Student: What is the target, and where does the binder sit?

Tutor: It is the IIA component of a sugar phosphotransferase system from Bacillota, or possibly one domain of it. The site spans strands, loops and short helices, mixing hydrophobic side chains with histidines and acidic residues. Every structure and outcome here is a model prediction rather than an experimental result.

Student: The target sequence is: MFKKIKSLLSNDKSDVQQENLNEVFVSPISGEIISLDDVPDEVFSQRMMGDGFAIQPENGDVFSPVDGTITAVFPTKHAISIKSESGVEILIHFGLDTVNLNGEGFQVYVEEGNQVKAGDMLLKVNIEEIKDKVPSLIVPIIFMDLNGKNFSYNTGKVTAKEPNIITLK

The starting design, a 64-residue minibinder, is: QKKKNRILALDKATKSDGQRYARLYYILKGEIDWATFTLSDDPDDDKDQLKDILKNFRKWLKEQ

Could phenylalanine in place of Tyr25 and alanine in place of Lys47 give this binder a tighter hold?

Tutor: Yes, a tighter hold is predicted. Phe25, on the second strand, loses tyrosine's hydrogen bond to target Thr76 but still lies against target Phe74, Pro75, His78 and Val99. Lys47, in the helix, only grazes the target, and with alanine there, binder Lys51 gains a hydrogen bond to target Gln46. Either substitution could be responsible. Both carry forward into the incumbent, our best design so far.

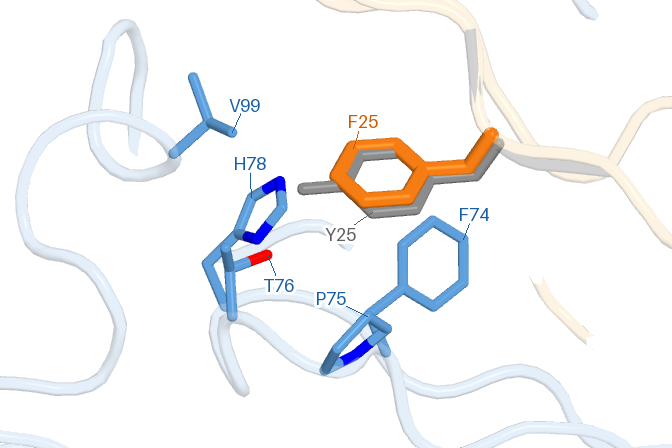
Phenylalanine (orange) in place of Tyr25 (gray), with target Phe74, Pro75, Thr76, His78 and Val99 in blue. These views use one predicted model apiece and draw its polar contacts as dashes; the description keeps to bonds found in a majority of the models.

Student: If we introduce glycine in place of Ala9 and arginine in place of Ile27, should we expect improvement?

Tutor: Yes, improvement is expected. Gly9, on the first strand, gives up most of alanine's contact with target Phe74. Ile27 has no lasting contact, whereas arginine reaches from the second strand to form a salt bridge with target Glu112 and a hydrogen bond to the backbone of target Thr71. That plausibly explains the gain, though the substitutions come together. Both join the incumbent.

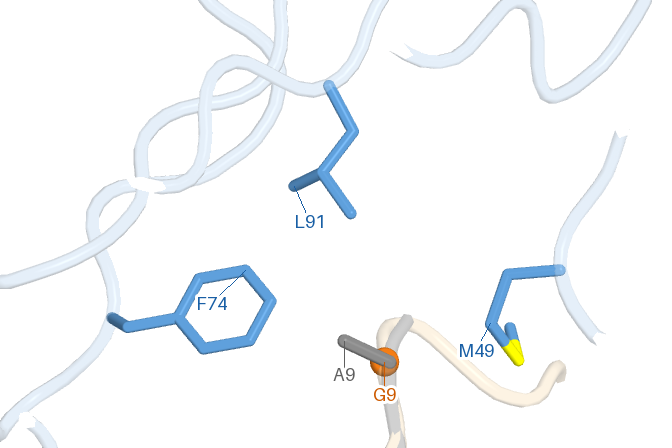
Glycine in place of Ala9, with target Met49, Phe74 and Leu91.

Student: Would I regret ordering tyrosine in place of Lys3 with glutamate in place of Asp11?

Tutor: Probably; predicted binding gets worse. Tyr3, in a loop, loses lysine's salt bridge to target Glu112. Glu11, on the first strand, keeps aspartate's hydrogen bonds to target His78 and His93. The lost charge pair is the visible cost, but the longer acid may also fit less comfortably. The incumbent stays.

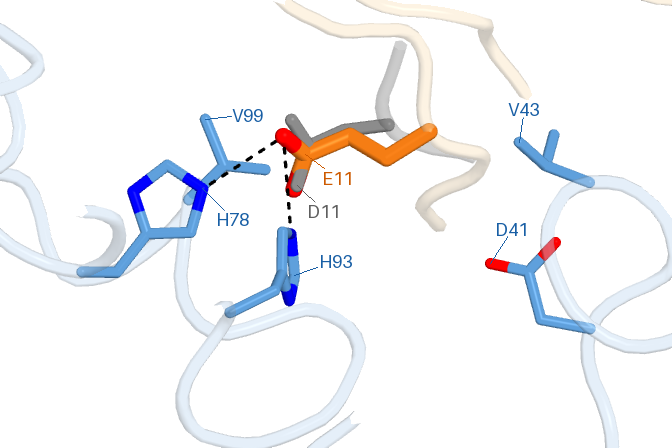
Glutamate in place of Asp11, with target His78, His93 and Val99.

Student: Is isoleucine in place of both Thr14 and Leu24 a gain or a loss?

Tutor: Seemingly neither; the predictions barely differ, so neither substitution is kept. Position 14 hydrogen-bonds to target Asp97 and Asn100 through its backbone, which isoleucine does equally well. Position 24 makes no sustained target contact with either side chain.

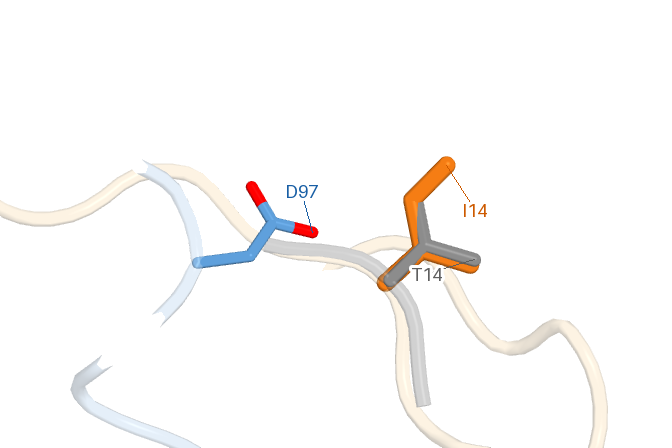
Isoleucine in place of Thr14, with target Asp97.

Student: Rate asparagine in place of Lys12 with arginine in place of Asp46: helps, hurts or neutral?

Tutor: Neutral, as modelled. Asn12 trades lysine's salt bridge with target Glu42 for hydrogen bonds to target Asp41 and Glu42. In the helix, Arg46 replaces an acid close to that same glutamate and forms a salt bridge with it. The positive partner has moved, so the effects may cancel. The incumbent stands.

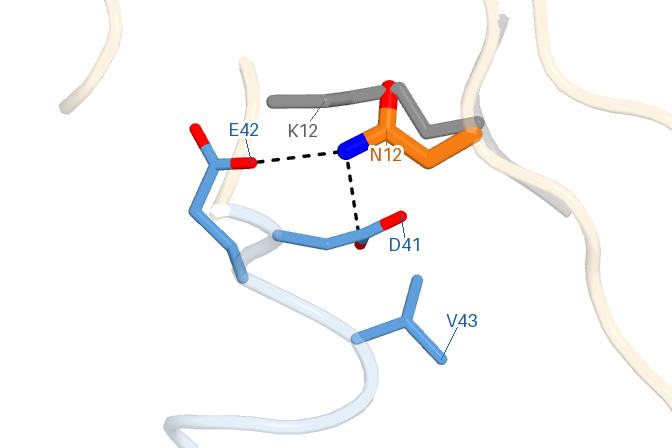
Asparagine in place of Lys12, with target Asp41, Glu42 and Val43.

Student: Could lysine in place of Arg6 and valine in place of Tyr21 tighten the hold?

Tutor: No, the predicted hold stays similar, and the incumbent remains. Lys6 preserves the first strand's salt bridge with target Glu89, so either base seems adequate. Val21 loses tyrosine's hydrogen bond and packing with target Asn100, suggesting that this contact contributes little.

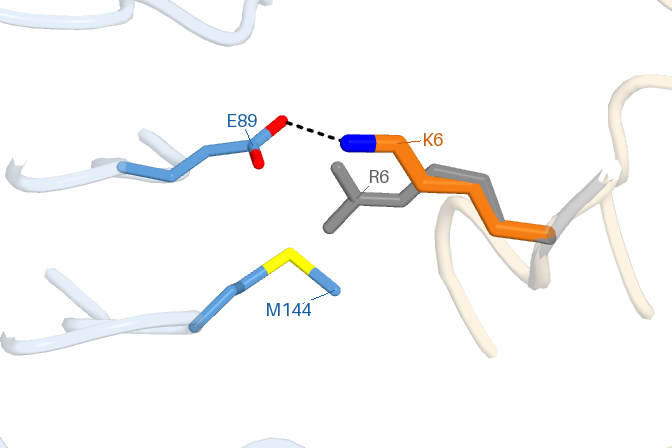
Lysine in place of Arg6, with target Glu89 and Met144.

Student: With threonine in place of Ala13 and aspartate in place of Leu54, should the binder improve?

Tutor: No, expect a steep decline, so both are dropped. Ala13 rests against target Asp97, and threonine adds hydrogen bonds to that residue and target Asn100. But Asp54 loses leucine's packing against target Met48 and puts a charge in a greasy spot on the helix. I suspect that outweighs the new bonds, though threonine isn't cleared.

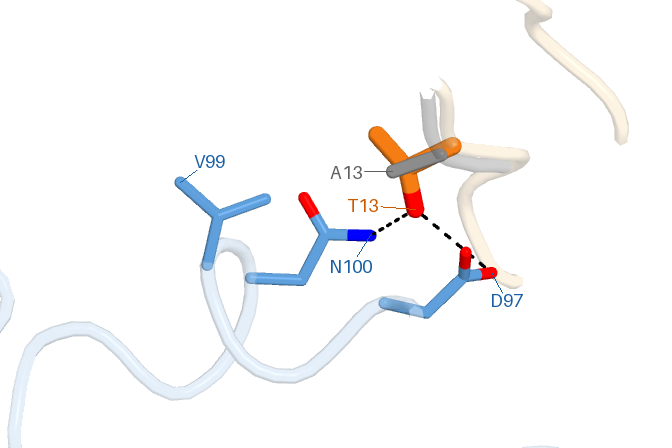
Threonine in place of Ala13, with target Asp97, Val99 and Asn100.

Student: Would I regret lysine in place of Leu8 with asparagine in place of Arg23?

Tutor: Probably; predicted binding is far worse, with no reliable placement on the target. In the incumbent, which stays, Leu8 lies against target Phe74, while Arg23 only brushes target Val99 and Asn102. A charge replacing hydrophobic packing is the likelier culprit, but there are no trustworthy new contacts to inspect.

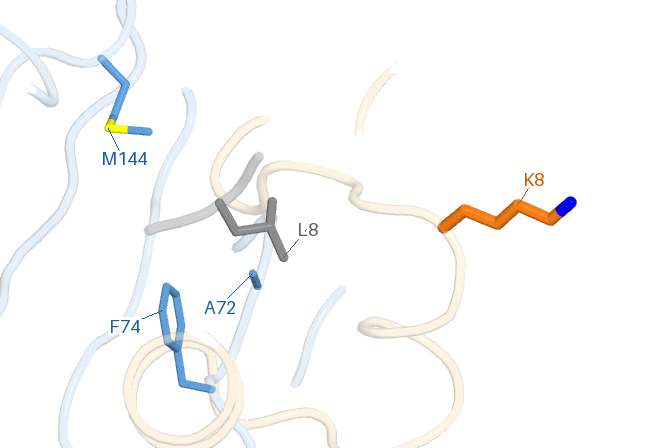
Lysine in place of Leu8, laid onto the incumbent's pose, with target Ala72, Phe74 and Met144.

Student: Is alanine in place of Gly9 with isoleucine in place of Leu10 a gain or a loss?

Tutor: A wash in the predictions, and neither is adopted. Ala9 settles against target Met49 and Phe74, which glycine hardly reaches. Ile10 keeps leucine's contacts with target Val43 and Met49. Since restoring alanine has no apparent cost, Arg27 looks the likelier source of the earlier gain.

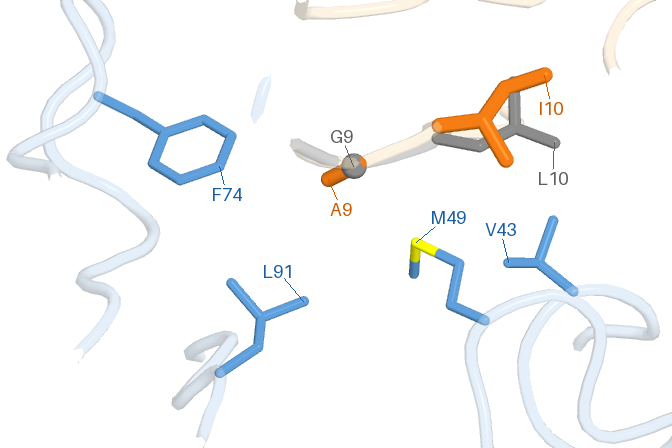
Isoleucine in place of Leu10 and alanine in place of Gly9, with target Val43, Met49, Phe74 and Leu91.

Student: How do you rate isoleucine in place of Arg23 with lysine in place of Pro43?

Tutor: Predicted to be neutral, leaving the incumbent unchanged. Ile23 turns a glancing contact with target Val99 into hydrophobic packing, while binder Ile32 slips off target Pro75. On the binder's helix, Lys43 only skims target Glu42, as proline does, so the added charge gains no salt bridge.

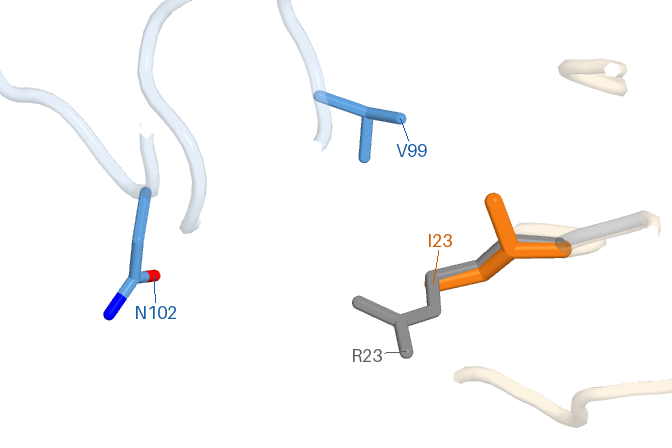
Isoleucine in place of Arg23, with target Val99 and Asn102.

Student: Could lysine in place of Ala47 and tryptophan in place of Leu50 give a tighter hold?

Tutor: No, a much looser hold is predicted, so neither stays. Trp50 keeps leucine's contacts with target Val43 and Met48 and hydrogen-bonds to target Glu42, while Lys47 loses alanine's packing on that glutamate. Further along the helix, binder Lys51 and Leu54 both leave target Met48, and the bond to target Gln46 disappears. The bulky ring may prop the helix away, though undoing Ala47 could contribute.

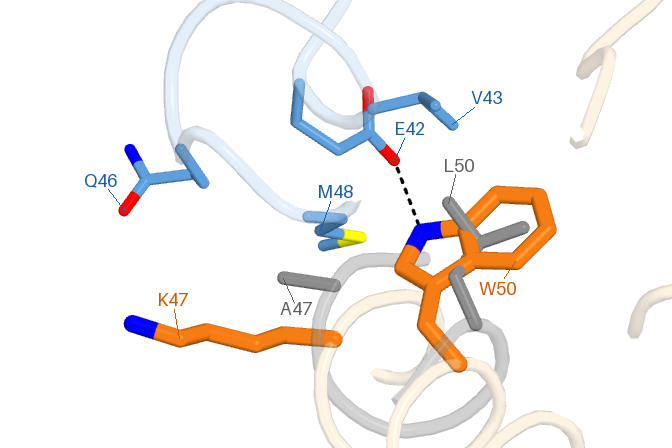
Tryptophan in place of Leu50 and lysine in place of Ala47, with target Glu42, Val43, Gln46 and Met48.

Student: Should we expect improvement from isoleucine in place of Thr14 with leucine in place of Asp45?

Tutor: No, expect no meaningful change, and the incumbent holds. Ile14 again keeps the backbone bonds to target Asp97 and Asn100. Helix position 45 doesn't steadily engage the target before or after, so leucine has no partner there.

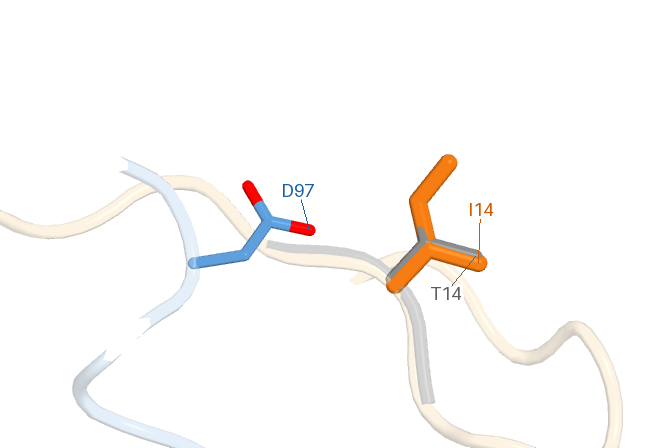
Isoleucine in place of Thr14, with target Asp97.

Student: Would I regret valine in place of Leu8 with tryptophan in place of Leu10?

Tutor: Probably; predicted binding falls sharply, no dependable pose emerges, and both are discarded. The incumbent's Leu8 meets target Phe74, and its Leu10 meets target Val43 and Met49. Valine may be too short, tryptophan too large, or both. Being hydrophobic is apparently not enough on this strand.

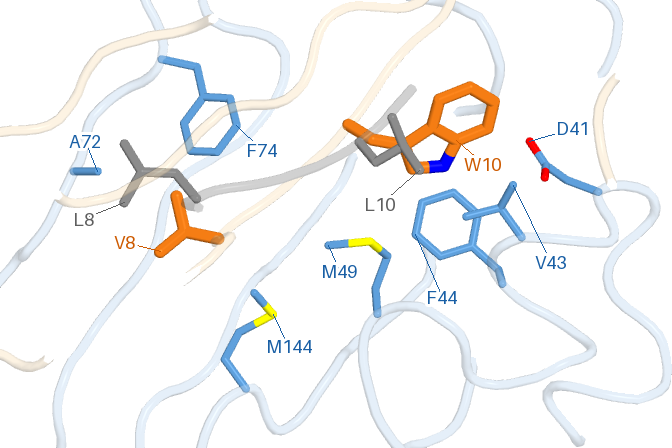
Tryptophan in place of Leu10 and valine in place of Leu8, with target Val43, Phe44, Met49 and Phe74.

Student: Is aspartate in place of Gly9 with lysine in place of Ala13 a gain or a loss?

Tutor: A large predicted loss, with the binder's placement uncertain, so the incumbent stays. Gly9 sits beside target Met49 and Phe74, poor company for an acid. Lysine might seem to suit target Asp97, but the spot where Ala13 touches it may lack room. Either could be at fault.

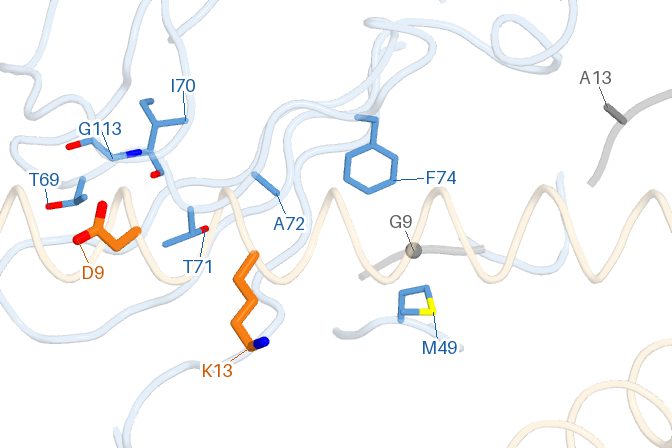
Lysine in place of Ala13 and aspartate in place of Gly9, laid onto the incumbent's pose, with target Met49, Thr71, Ala72 and Phe74.

Student: Rate phenylalanine in place of Lys12 with alanine in place of Leu54.

Tutor: It hurts badly in the predictions and is set aside. Phe12 lies against target Glu42 and Val43 but forfeits the salt bridge, and Ala54 no longer reaches target Met48. Binder Leu10, Asp11 and Ala13 also shed some packing. Both candidates that remove Leu54 fare far worse, which points to that leucine, although each carries another substitution.

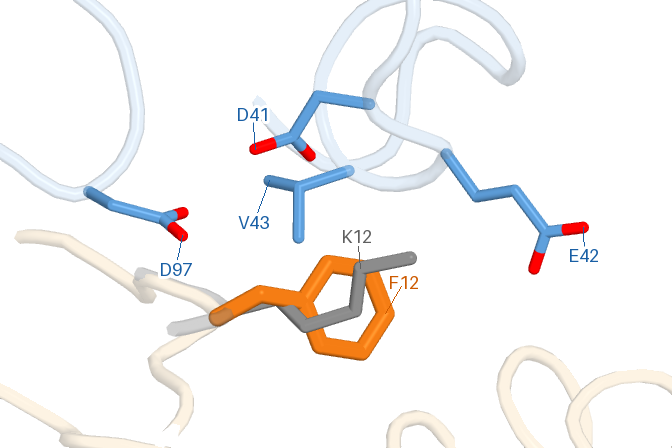
Phenylalanine in place of Lys12, with target Asp41, Glu42 and Val43.

Student: Could valine in place of Ile7 and methionine in place of Phe25 tighten the hold?

Tutor: No, the modelled hold is similar, and we keep the incumbent. Val7 packs against target Met49, which isoleucine only grazes. Met25 retains target Phe74 and Pro75 but loses target His78 and Val99, so an aromatic ring seems optional there.

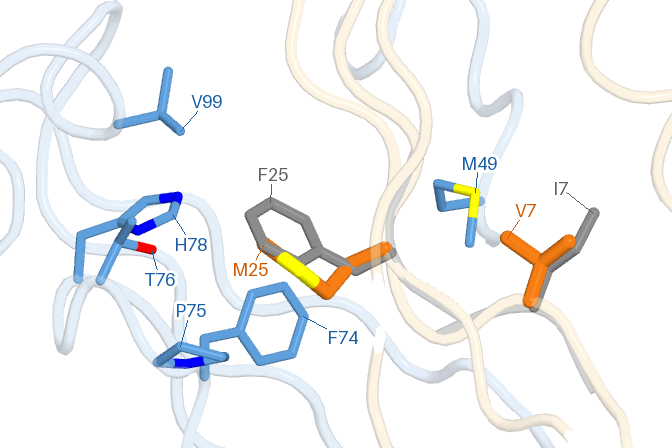
Methionine in place of Phe25 and valine in place of Ile7, with target Met49, Phe74, Pro75, His78 and Val99.

Student: If we introduce serine in place of Lys3 and phenylalanine in place of Asp11, should binding improve?

Tutor: No, expect a decline; neither carries forward. Ser3 loses the salt bridge to target Glu112. Phe11 nestles among target Phe44, Phe74, His78, Leu91 and His93 but cannot make aspartate's hydrogen bonds to the histidines. The new packing apparently doesn't compensate. Lys3 and Asp11 again change together, so their shares remain unknown.

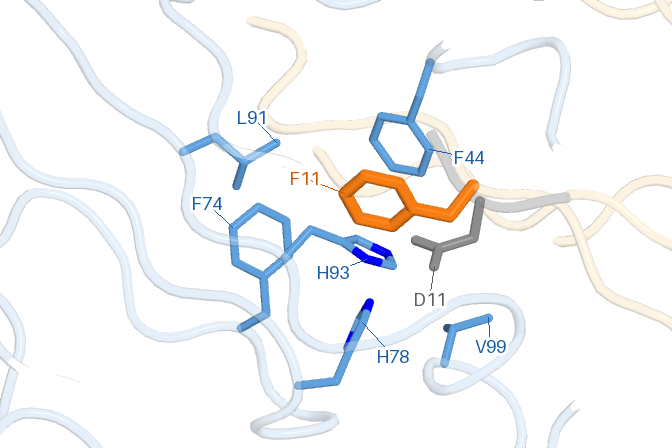
Phenylalanine in place of Asp11, with target Phe44, Phe74, His78, Leu91 and His93.

Student: Would I regret aspartate in place of Phe25 with valine in place of Arg58?

Tutor: Not really; predicted binding is about unchanged, and the incumbent stays. Of the ring's partners, Asp25 keeps only target Phe74. Val58 loses a faint contact with target Met48. Binder Leu8 and Arg23 gain some packing, but binder Ile32 loses some and Leu54 leaves target Met48. The contacts don't explain this tolerance, and they suggest Leu54 may matter partly by supporting the binder's own fold.

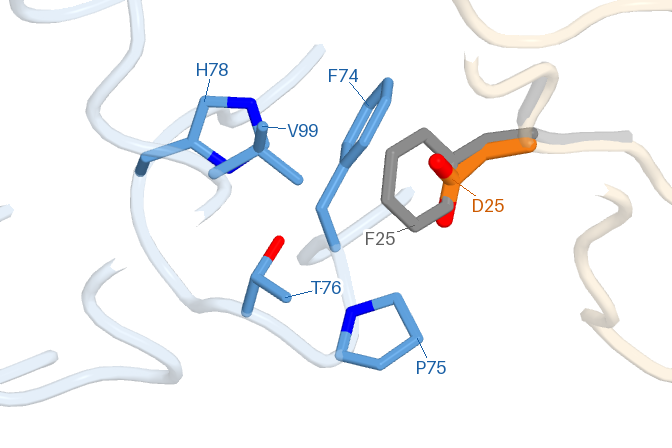
Aspartate in place of Phe25, with target Phe74, Pro75, Thr76, His78 and Val99.

Student: Which design is best overall?

Tutor: The incumbent carrying Gly9, Phe25, Arg27 and Ala47. It is predicted to bind far better than the start, with a confidently modelled interface. Its sequence is: QKKKNRILGLDKATKSDGQRYARLFYRLKGEIDWATFTLSDDPDDDADQLKDILKNFRKWLKEQ

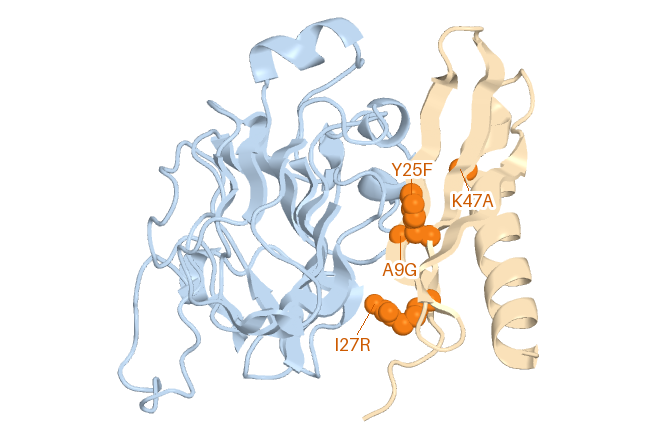
The final complex, with the target pale blue, the binder pale orange and side chains that differ from the start as orange spheres.

Student: What does this target want from a binder?

Tutor: The predictions favor medium-sized hydrophobic side chains along the first strand and helix: Leu8 against target Phe74, leucine or isoleucine at 10 against target Val43 and Met49, and Leu50 and Leu54 by target Met48. They favor small residues at binder positions 9, 13 and 47, and Asp11 facing target His78 and His93. Positive charges suit the target's glutamates: Lys3 and Arg27 for Glu112, a base at 6 for Glu89, and one at 12 or 46 for Glu42. Binder positions 14, 21 and 25 appear forgiving.

Since the substitutions come in pairs, these preferences are inferences. On that footing, the predictions argue against charges at binder positions 8, 9 and 54, tryptophan at 10 or 50, shrinking Leu8 or Leu54, and giving up Lys3 and Asp11 together.